# A nanobody against a Bacteroidota response regulatory domain

The target is a response regulatory domain-containing protein from Bacteroidota.

Target sequence, possibly one domain of the protein: MNARKKILVVDDNSIHLFLIQSILLDKNYDVTVADHPQKAVELVKQNEYHLIILDIMMPDMDGFQFLDFKNTLELNKNTPVIIVSAKTDSWSIKSAFDKGASDYITKPIENEIVVRKVRDILRKH

Starting nanobody, numbered sequentially rather than by an antibody scheme: QVQLQESGGGLVQPGGSLRLSCAASGTDVSDLPLGWYRQAPGKERELVASIYRIGLTVYAESVEGRFTISRDNVKNTLYLQMNSLKPEDTAMYYCRDSYTDSWGQGTQVTVSS

The predicted pose of the binder on its target:
């Protein structure tokens, strides 16, 4: 039996976590959530993921610092990251890609966009 | 407006210690997502250690247990205490504010007998 794709979702907003988790569980992914910095750090040190979905604007942990840390870990250095943000201007989106994001989801979170972007990223990898 | 200035590098023997400093101006270090990075010749810059706004620290596997990142809010300075230095720690060391993508000019650390 082939293992399901493992996805980590990092966001301090419990409503967004629940929504993304529900969308992805419905598509038969193996979903883990982290709602605070310490949990997210421990999870990526201990587990290999196929994809990380990361809210960049967390007050307790800058998402770009987390992205840089993830890239030091043999276990997850090649794991693609989709950034979730309320910022929609082209400069913010370009900056996210320049800092190593693999794709970008703007808030508000929409079912079809999440499903499509996750599927497309996982097919490439 | 954020300015970062590293100091404290030098030549040291294997097993020795150095303490790097990064003086910040233009804002408080406690408000910045700060980290130490290094670049050895012919290699890309890599994260060495970060300190998150809430005080959580993370380290690259190659330095964990030997290096300690800290900040002093009174002096507005970020530190990297480097113990048990190895030749593979030889690099230019930079502090970085990842929020504004601001870098200091760097301080050279050379570990050689």
């Amino acid at each position: 039996m082939n293992a399901r794709k493992k996805i980590l979702v990092v966001d301090d907003n419990s409503i967004h976590l629940f929504l993304i988790q529900s969308i992805l569980l419905d598509k038969n992914y193996d979903v883990t959530v982290a709602d605070h910095p310490q949990k997210a750090v421990e999870l990526v040190k201990q587990n290999e993921y196929h994809l990380i979905i990361l809210d960049i604007m967390m007050p307790d942990m800058d998402g770009f610092q987390f992205l840089d840390f993830k890239n030091t870990l043999e276990l997850n250095k090649n794991t693609p990251v989709i950034i979730v943000s309320a910022k929609t201007d082209s400069w913010s989106i370009k900056s996210a890609f320049d800092k190593g994001a693999s794709d970008y989801i703007t808030k508000p979170i929409e079912n079809e966009i999440v499903v499509r972007k996750v599927r497309d990223i996982l097919r490439k990898h | 407006q954020v300015q970062l200035q590293e100091s404290g590098g030098g030549l040291v023997q294997p097993g020795g210690s150095l303490r790097l400093s990064c003086a910040a101006s233009g804002t408080d270090v406690s408000d910045l997502p700060l980290g130490w990075y290094r670049q050895a010749p012919g290699k890309e810059r890599e994260l060495v250690a970060s300190i998150y706004r809430i005080g959580l620290t993370v380290y690259a596997e190659s330095v964990e247990g030997r290096f300690t990142i800290s900040r002093d809010n009174v002096k507005n300075t970020l530190y990297l205490q480097m113990n048990s230095l190895k030749p593979e720690d030889t690099a230019m060391y930079y502090c970085r504010d990842s929020y504004t993508d601001s870098w200091g000019q760097g301080t050279q650390v050379t570990v050689s007998s």

All structures and binding effects here are computed, and confirming them would take experiments.

## CDR2 and CDR3 around target P59 to Q65

Q: Is the nanobody mutant I51→L predicted to bind more strongly or more weakly than the starting design?

A: More weakly. This CDR2 residue hydrogen-bonds to target Q65 through its backbone, and leucine keeps that bond. Elsewhere, binder L56 gains contact with target Q38, while binder R96 comes close to target K99, another positive charge. The contacts give no clear cause, though isoleucine's branching may support the loop better. The starting design remains the current lead.

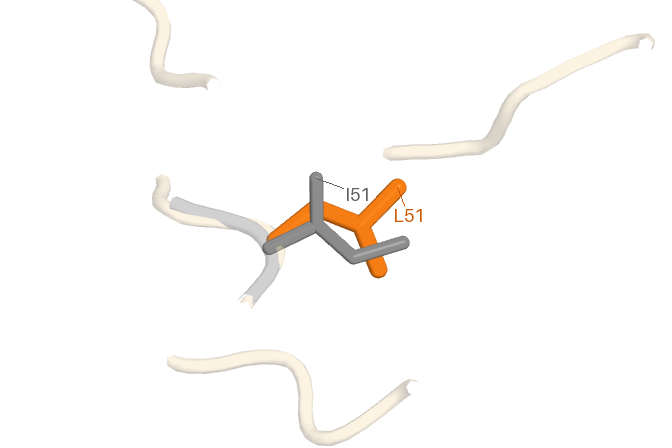
The binder's I51→L site, with the old side chain gray and the new one orange; target residues, blue in close-ups, are too distant to appear here. In every panel, a dashed line is a polar contact in that particular model; the text follows the consensus of the predictions, so the two can differ.

Q: Is S98→N expected to bind worse than the current lead?

A: No, they are comparable. In CDR3, serine only grazes target D62, Q65 and K99. The longer asparagine rests against Q65, and binder E61 gains a hydrogen bond to the backbone of target E74. These additions bring no evident benefit, so serine stays.

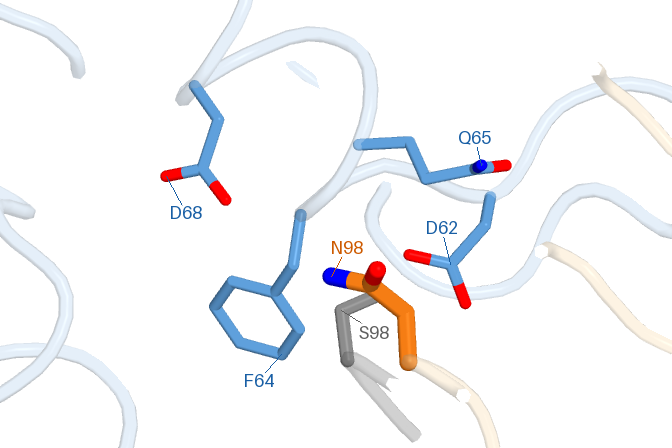
S98→N beside target D62, F64, Q65 and D68.

Q: Would R53→M change the predicted binding?

A: Yes, it becomes far weaker. This CDR2 arginine only brushes target P59 and D60, yet the methionine mutant cannot be placed reliably on the target. A positive charge near the acidic D60 may matter even without close contact.

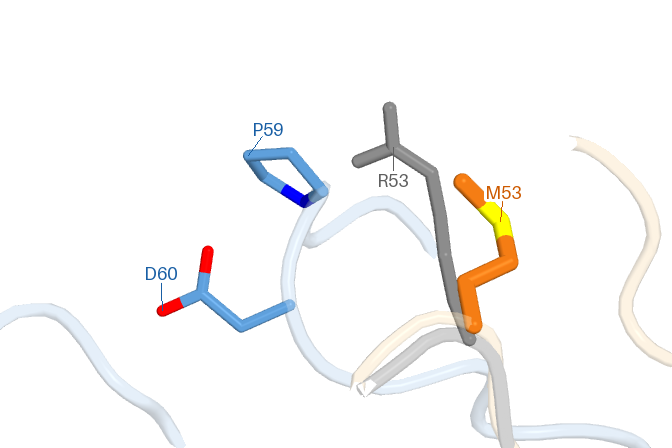
R53→M with target P59 and D60.

Q: Does S50→F raise the computed affinity?

A: It does not; it lowers it sharply. The small CDR2 serine lies just within reach of target Q65, and with phenylalanine no dependable binding arrangement emerges. The likely inference is that a large ring has no room here.

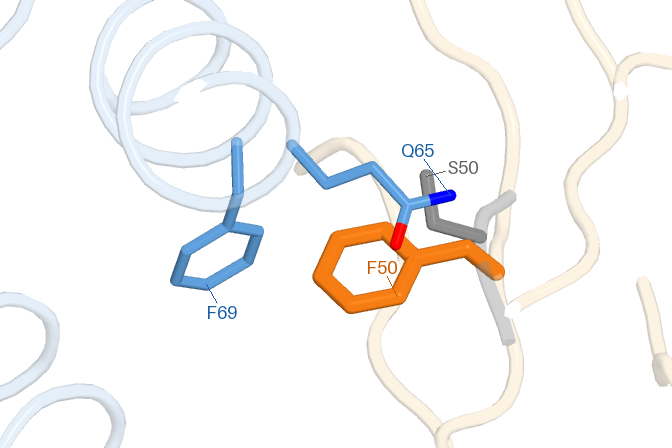
S50→F with target Q65 and F69.

Q: Should I54→T + L56→V + S98→E count as a predicted gain in binding?

A: No, it is a large loss. In the current lead, CDR2 residues I54 and L56 lie against target D60 and P37 respectively, and binder S98 skims target D62. The mutant has no trustworthy bound structure. Glutamate might be repelled by D62, and valine might fall short of P37, but the three effects cannot be separated.

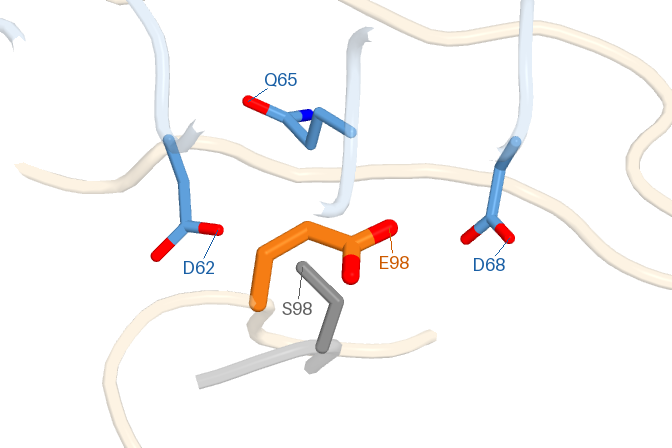
S98→E, one of the three mutations, with target D62, Q65 and D68.

Q: Which word fits the modelled binding of R53→K, stronger or weaker?

A: Neither; it is about equal. Lysine makes the same faint contacts with target P59 and D60. That it is tolerated where methionine is not suggests a role for the positive charge. Binder L56 meets target Q38 and binder R96 nears target K99, just as with I51→L, so those shifts alone are unlikely to explain that earlier loss. Arginine stays.

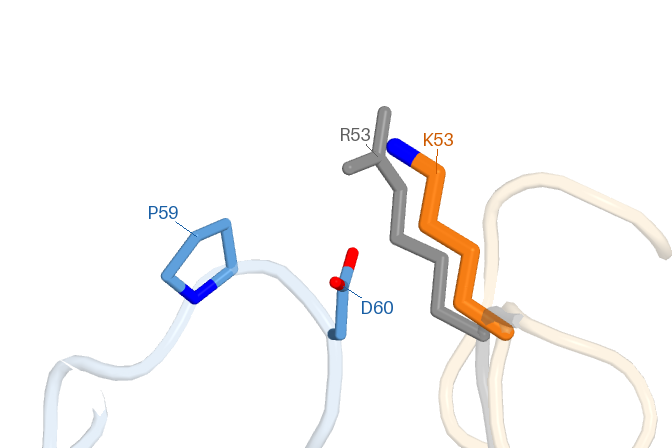
R53→K with target P59 and D60.

Q: Is Y52→F predicted to be a worse binder than the current lead?

A: No, it is better. Both CDR2 rings sit against target M61 and Q65, and binder L56 again picks up target Q38. Phenylalanine lacks only tyrosine's hydroxyl, so a plausible reason is that it avoids burying a polar group beside the nonpolar M61. Y52→F is carried forward into the current lead.

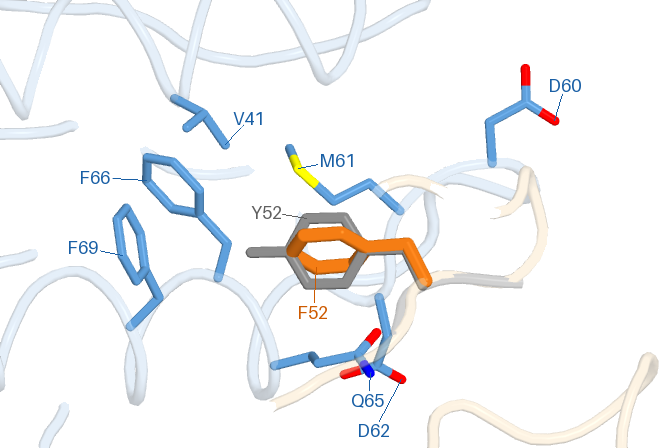
Y52→F among target V41, D60, M61, D62, Q65, F66 and F69.

## CDR2 and the surface around target P37, V41 and D60

Q: Would L34→M + I54→A + D101→T be expected to bind any differently from the current lead?

A: Yes, more weakly. In CDR1, methionine preserves the backbone hydrogen bond to target Q65. Binder I54 touches both target P37 and D60, whereas alanine reaches only D60. In CDR3, threonine gives up the light contact of D101 with target K99. The salt bridge from binder R96 to target D68 also disappears. Several losses may add up, and no single mutation can be blamed.

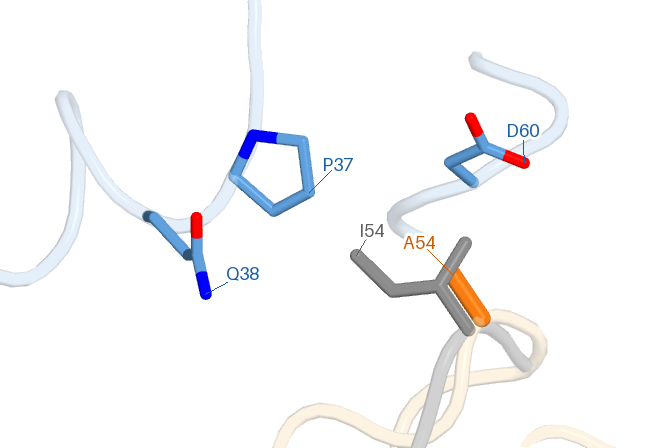
I54→A, one of the three mutations, with target P37, Q38 and D60.

Q: Does L56→N raise predicted binding?

A: No, it lowers it. This CDR2 leucine covers P37 and Q38 on a target helix, while asparagine hardly reaches Q38. The two side chains are similar in size, which suggests that the proline ring favors a nonpolar partner.

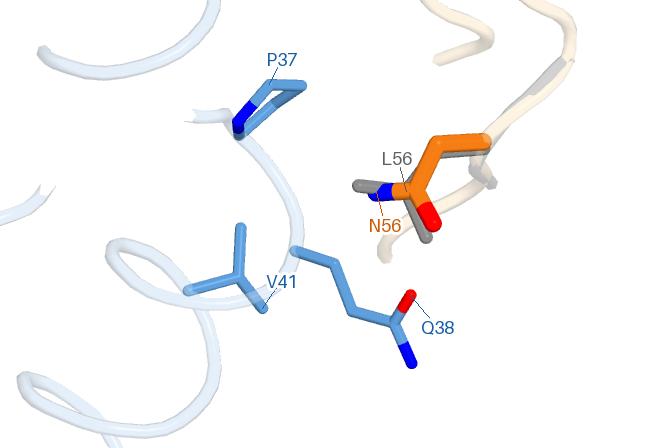
L56→N facing target P37, Q38 and V41.

Q: Should L56→S be considered a gain-of-binding mutant?

A: No, it is predicted to lose binding. Serine also abandons target P37 and keeps only a trace of contact with Q38. Two polar replacements of different sizes give the same result, supporting the inference that leucine's hydrocarbon surface is useful here.

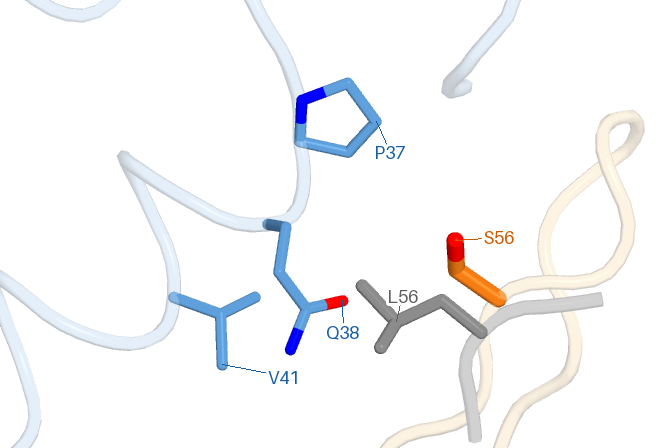
L56→S facing target P37, Q38 and V41.

Q: Is the computed binding of S50→R + F52→W + Y99→N stronger or weaker?

A: Far weaker. In the current lead, binder S50 and F52 both press against target Q65, F52 also meets target M61, and Y99 in CDR3 grazes target D62. The mutant yields no convincing complex. Enlarging two neighboring side chains may overcrowd the area around Q65, although Y99→N could contribute too.

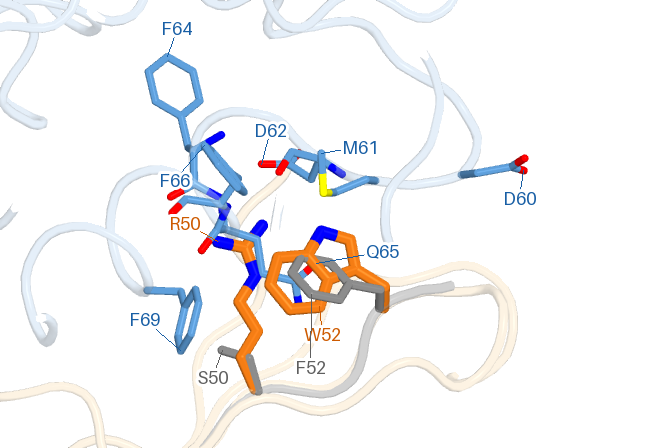
F52→W and S50→R, laid onto the current lead's pose, with target D60, M61, D62, F64, Q65, F66 and F69.

Q: Is I54→L + V58→I + D101→W worse in modelled binding than the current lead?

A: Yes, much worse. Leucine keeps target D60 but loses P37. At CDR2 position 58, isoleucine contacts target V41 and F69 as valine does, and the new tryptophan lies against target K99. Binder S50 gains a hydrogen bond to target Q65, while binder L34 loses its backbone bond to that residue. Added bulk may shift how the nanobody sits, but the contacts do not single out a cause.

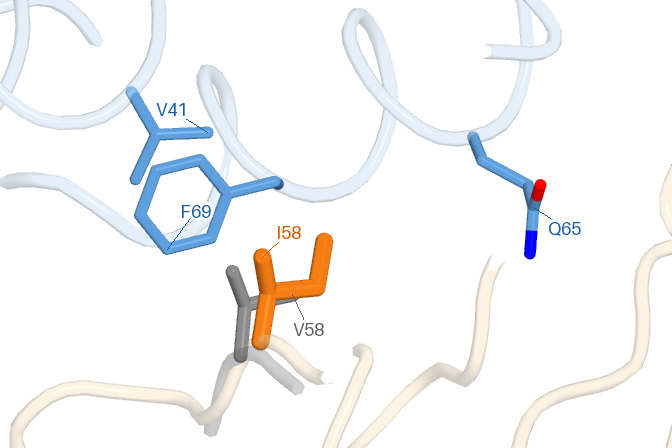
V58→I, one of the three mutations, with target V41, Q65 and F69.

Q: Would I54→F alter the expected affinity?

A: Yes, it weakens it. Isoleucine spans target P37 and D60, whereas phenylalanine, despite its size, touches only D60. A rigid, nonpolar ring may be an awkward neighbor for that acidic residue.

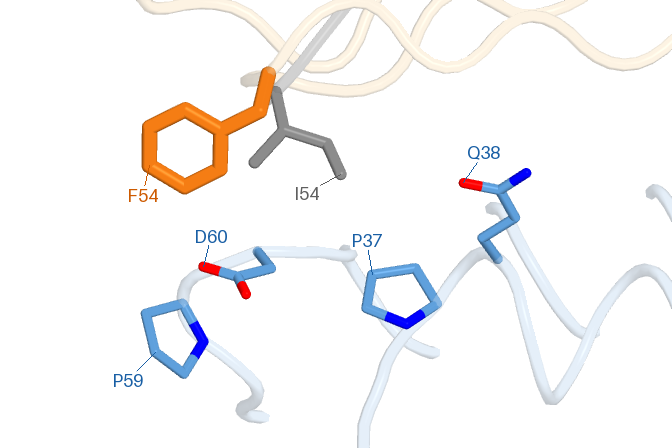
I54→F with target P37, Q38, P59 and D60.

Q: Does I54→T on its own raise predicted binding?

A: It does not; binding is flat. Threonine also keeps target D60 and loses P37, so losing P37 cannot by itself explain the phenylalanine result. Position 54 appears to accept a compact polar residue. This also hints that I54→T is not the sole cause of the loss in its earlier triple mutant, though that one has Y52. The current lead keeps isoleucine.

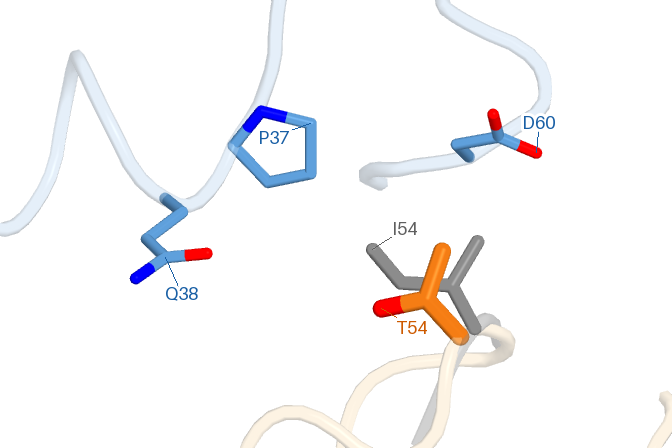
I54→T with target P37, Q38 and D60.

Q: With F52 in place, should R53→K count as a computed gain in binding?

A: No, it is neutral again. Here arginine hydrogen-bonds to the backbone of target P59, and lysine replaces that bond with glancing contacts to P59 and D60. The bond seems dispensable while the charge remains. Arginine is retained.

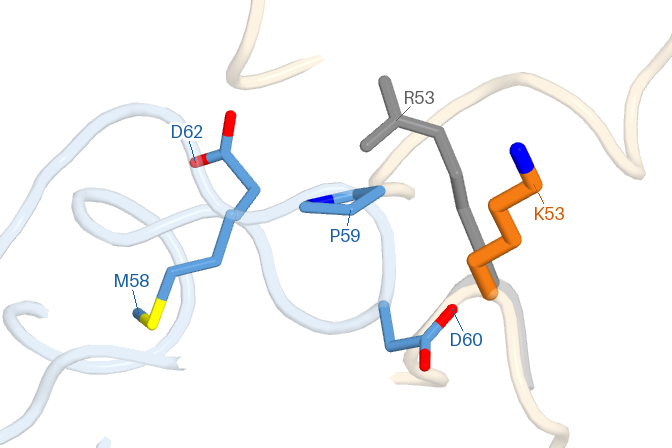
R53→K with target M58, P59, D60 and D62.

## The CDR loops along target D60, D62 and Q65

Q: Which describes the predicted binding of L34→R, stronger or weaker?

A: Neither; it is roughly unchanged. The backbone hydrogen bond from this CDR1 position to target Q65 gives way to a slight touch, and binder R96 loses its salt bridge to target D68. Meanwhile, binder S98 gains a hydrogen bond to target D62, which may compensate. The mutation is not kept.

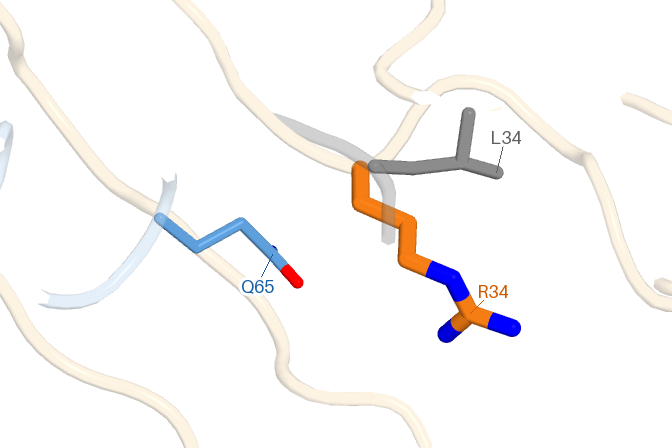
L34→R beside target Q65.

Q: Is P33→A expected to bind worse than the current lead?

A: No, it binds better in the prediction. Alanine sits against target D62 as the CDR1 proline does. The new contacts arise in CDR3, where binder S98 hydrogen-bonds to D62 and binder Y99 settles against it. Removing proline's ring may let the loops fit more closely around this aspartate. P33→A joins Y52→F in the current lead.

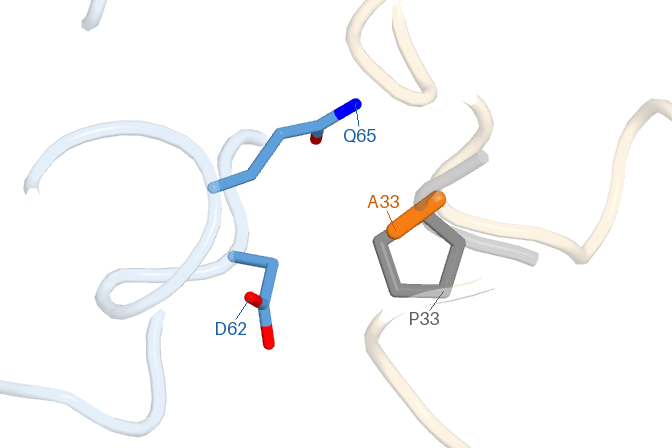
P33→A with target D62 and Q65.

Q: Would I54→N + T57→P + S98→T make a difference to modelled binding?

A: Yes, it becomes stronger. Asparagine gives up target P37 but stays against D60, and binder N54 and R53 both gain backbone-to-backbone hydrogen bonds with D60. R53 also makes closer contact with that residue. Binder position 57 has no lasting target contact before or after, and binder T98 keeps the hydrogen bond to target D62. Binder L56 loses contact with target V41, as does binder Y99 with D62.

Asparagine and proline may favor a CDR2 shape that pairs with the target strand, but no mutant isolates either one. All three mutations are carried forward.

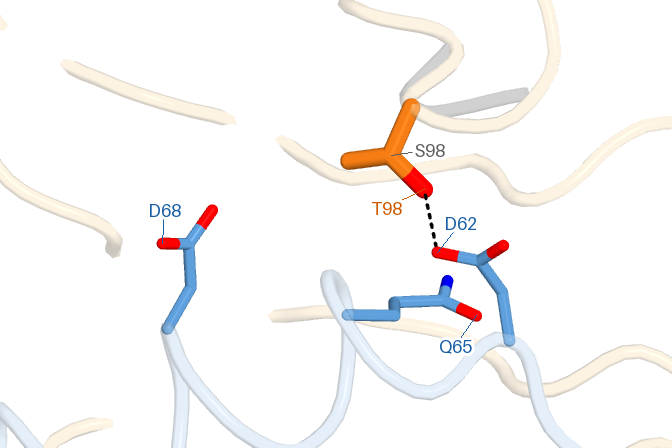
S98→T, one of the three mutations, with target D62, Q65 and D68.

## The whole interface

The best design is P33→A + Y52→F + I54→N + T57→P + S98→T. It is predicted to bind far better than the starting nanobody, and its interface is modelled with confidence.

Final sequence: QVQLQESGGGLVQPGGSLRLSCAASGTDVSDLALGWYRQAPGKERELVASIFRNGLPVYAESVEGRFTISRDNVKNTLYLQMNSLKPEDTAMYYCRDTYTDSWGQGTQVTVSS

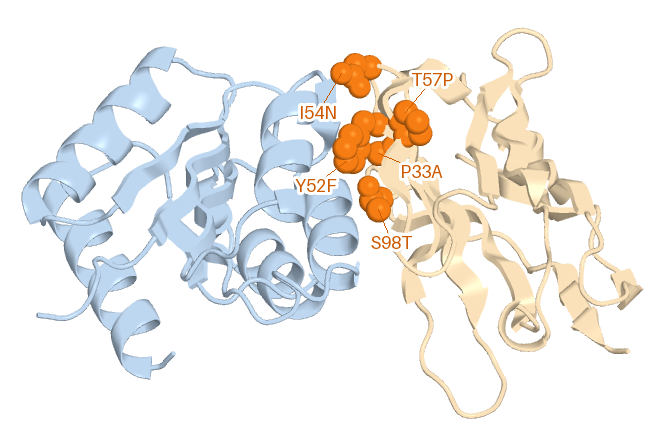
The final complex, with the target pale blue, the binder pale orange and the side chains that differ from the start as orange spheres.

The predictions favor a binder that surrounds target Q65 and follows the strand from D60 to D62. The backbones of binder L34 and I51 hydrogen-bond to Q65, and those of R53 and N54 pair with D60. At D62, the favored binder residues are alanine at 33 and a small hydroxyl side chain at 98.

Nonpolar CDR2 side chains cover the adjacent surface. Binder F52 meets target V41, M61, Q65 and F66, binder L56 covers target P37 and Q38, and binder V58 touches target V41 and F69. Around them, the predictions favor a small residue at 50, isoleucine at 51, a positive charge at 53 and a compact residue at 54, which can be polar.

Other contacts appear in both the starting and final designs but are untested by mutation. Binder Y37 and R96 engage target D68, binder L47, A60 and E61 lie along target D68 to L73, and binder E64 forms a salt bridge with target K45.

For predicted affinity, avoid phenylalanine at binder positions 50 and 54, leucine at 51, removing the charge at 53, and small polar residues at 56. At 52, prefer phenylalanine's plain ring to tyrosine.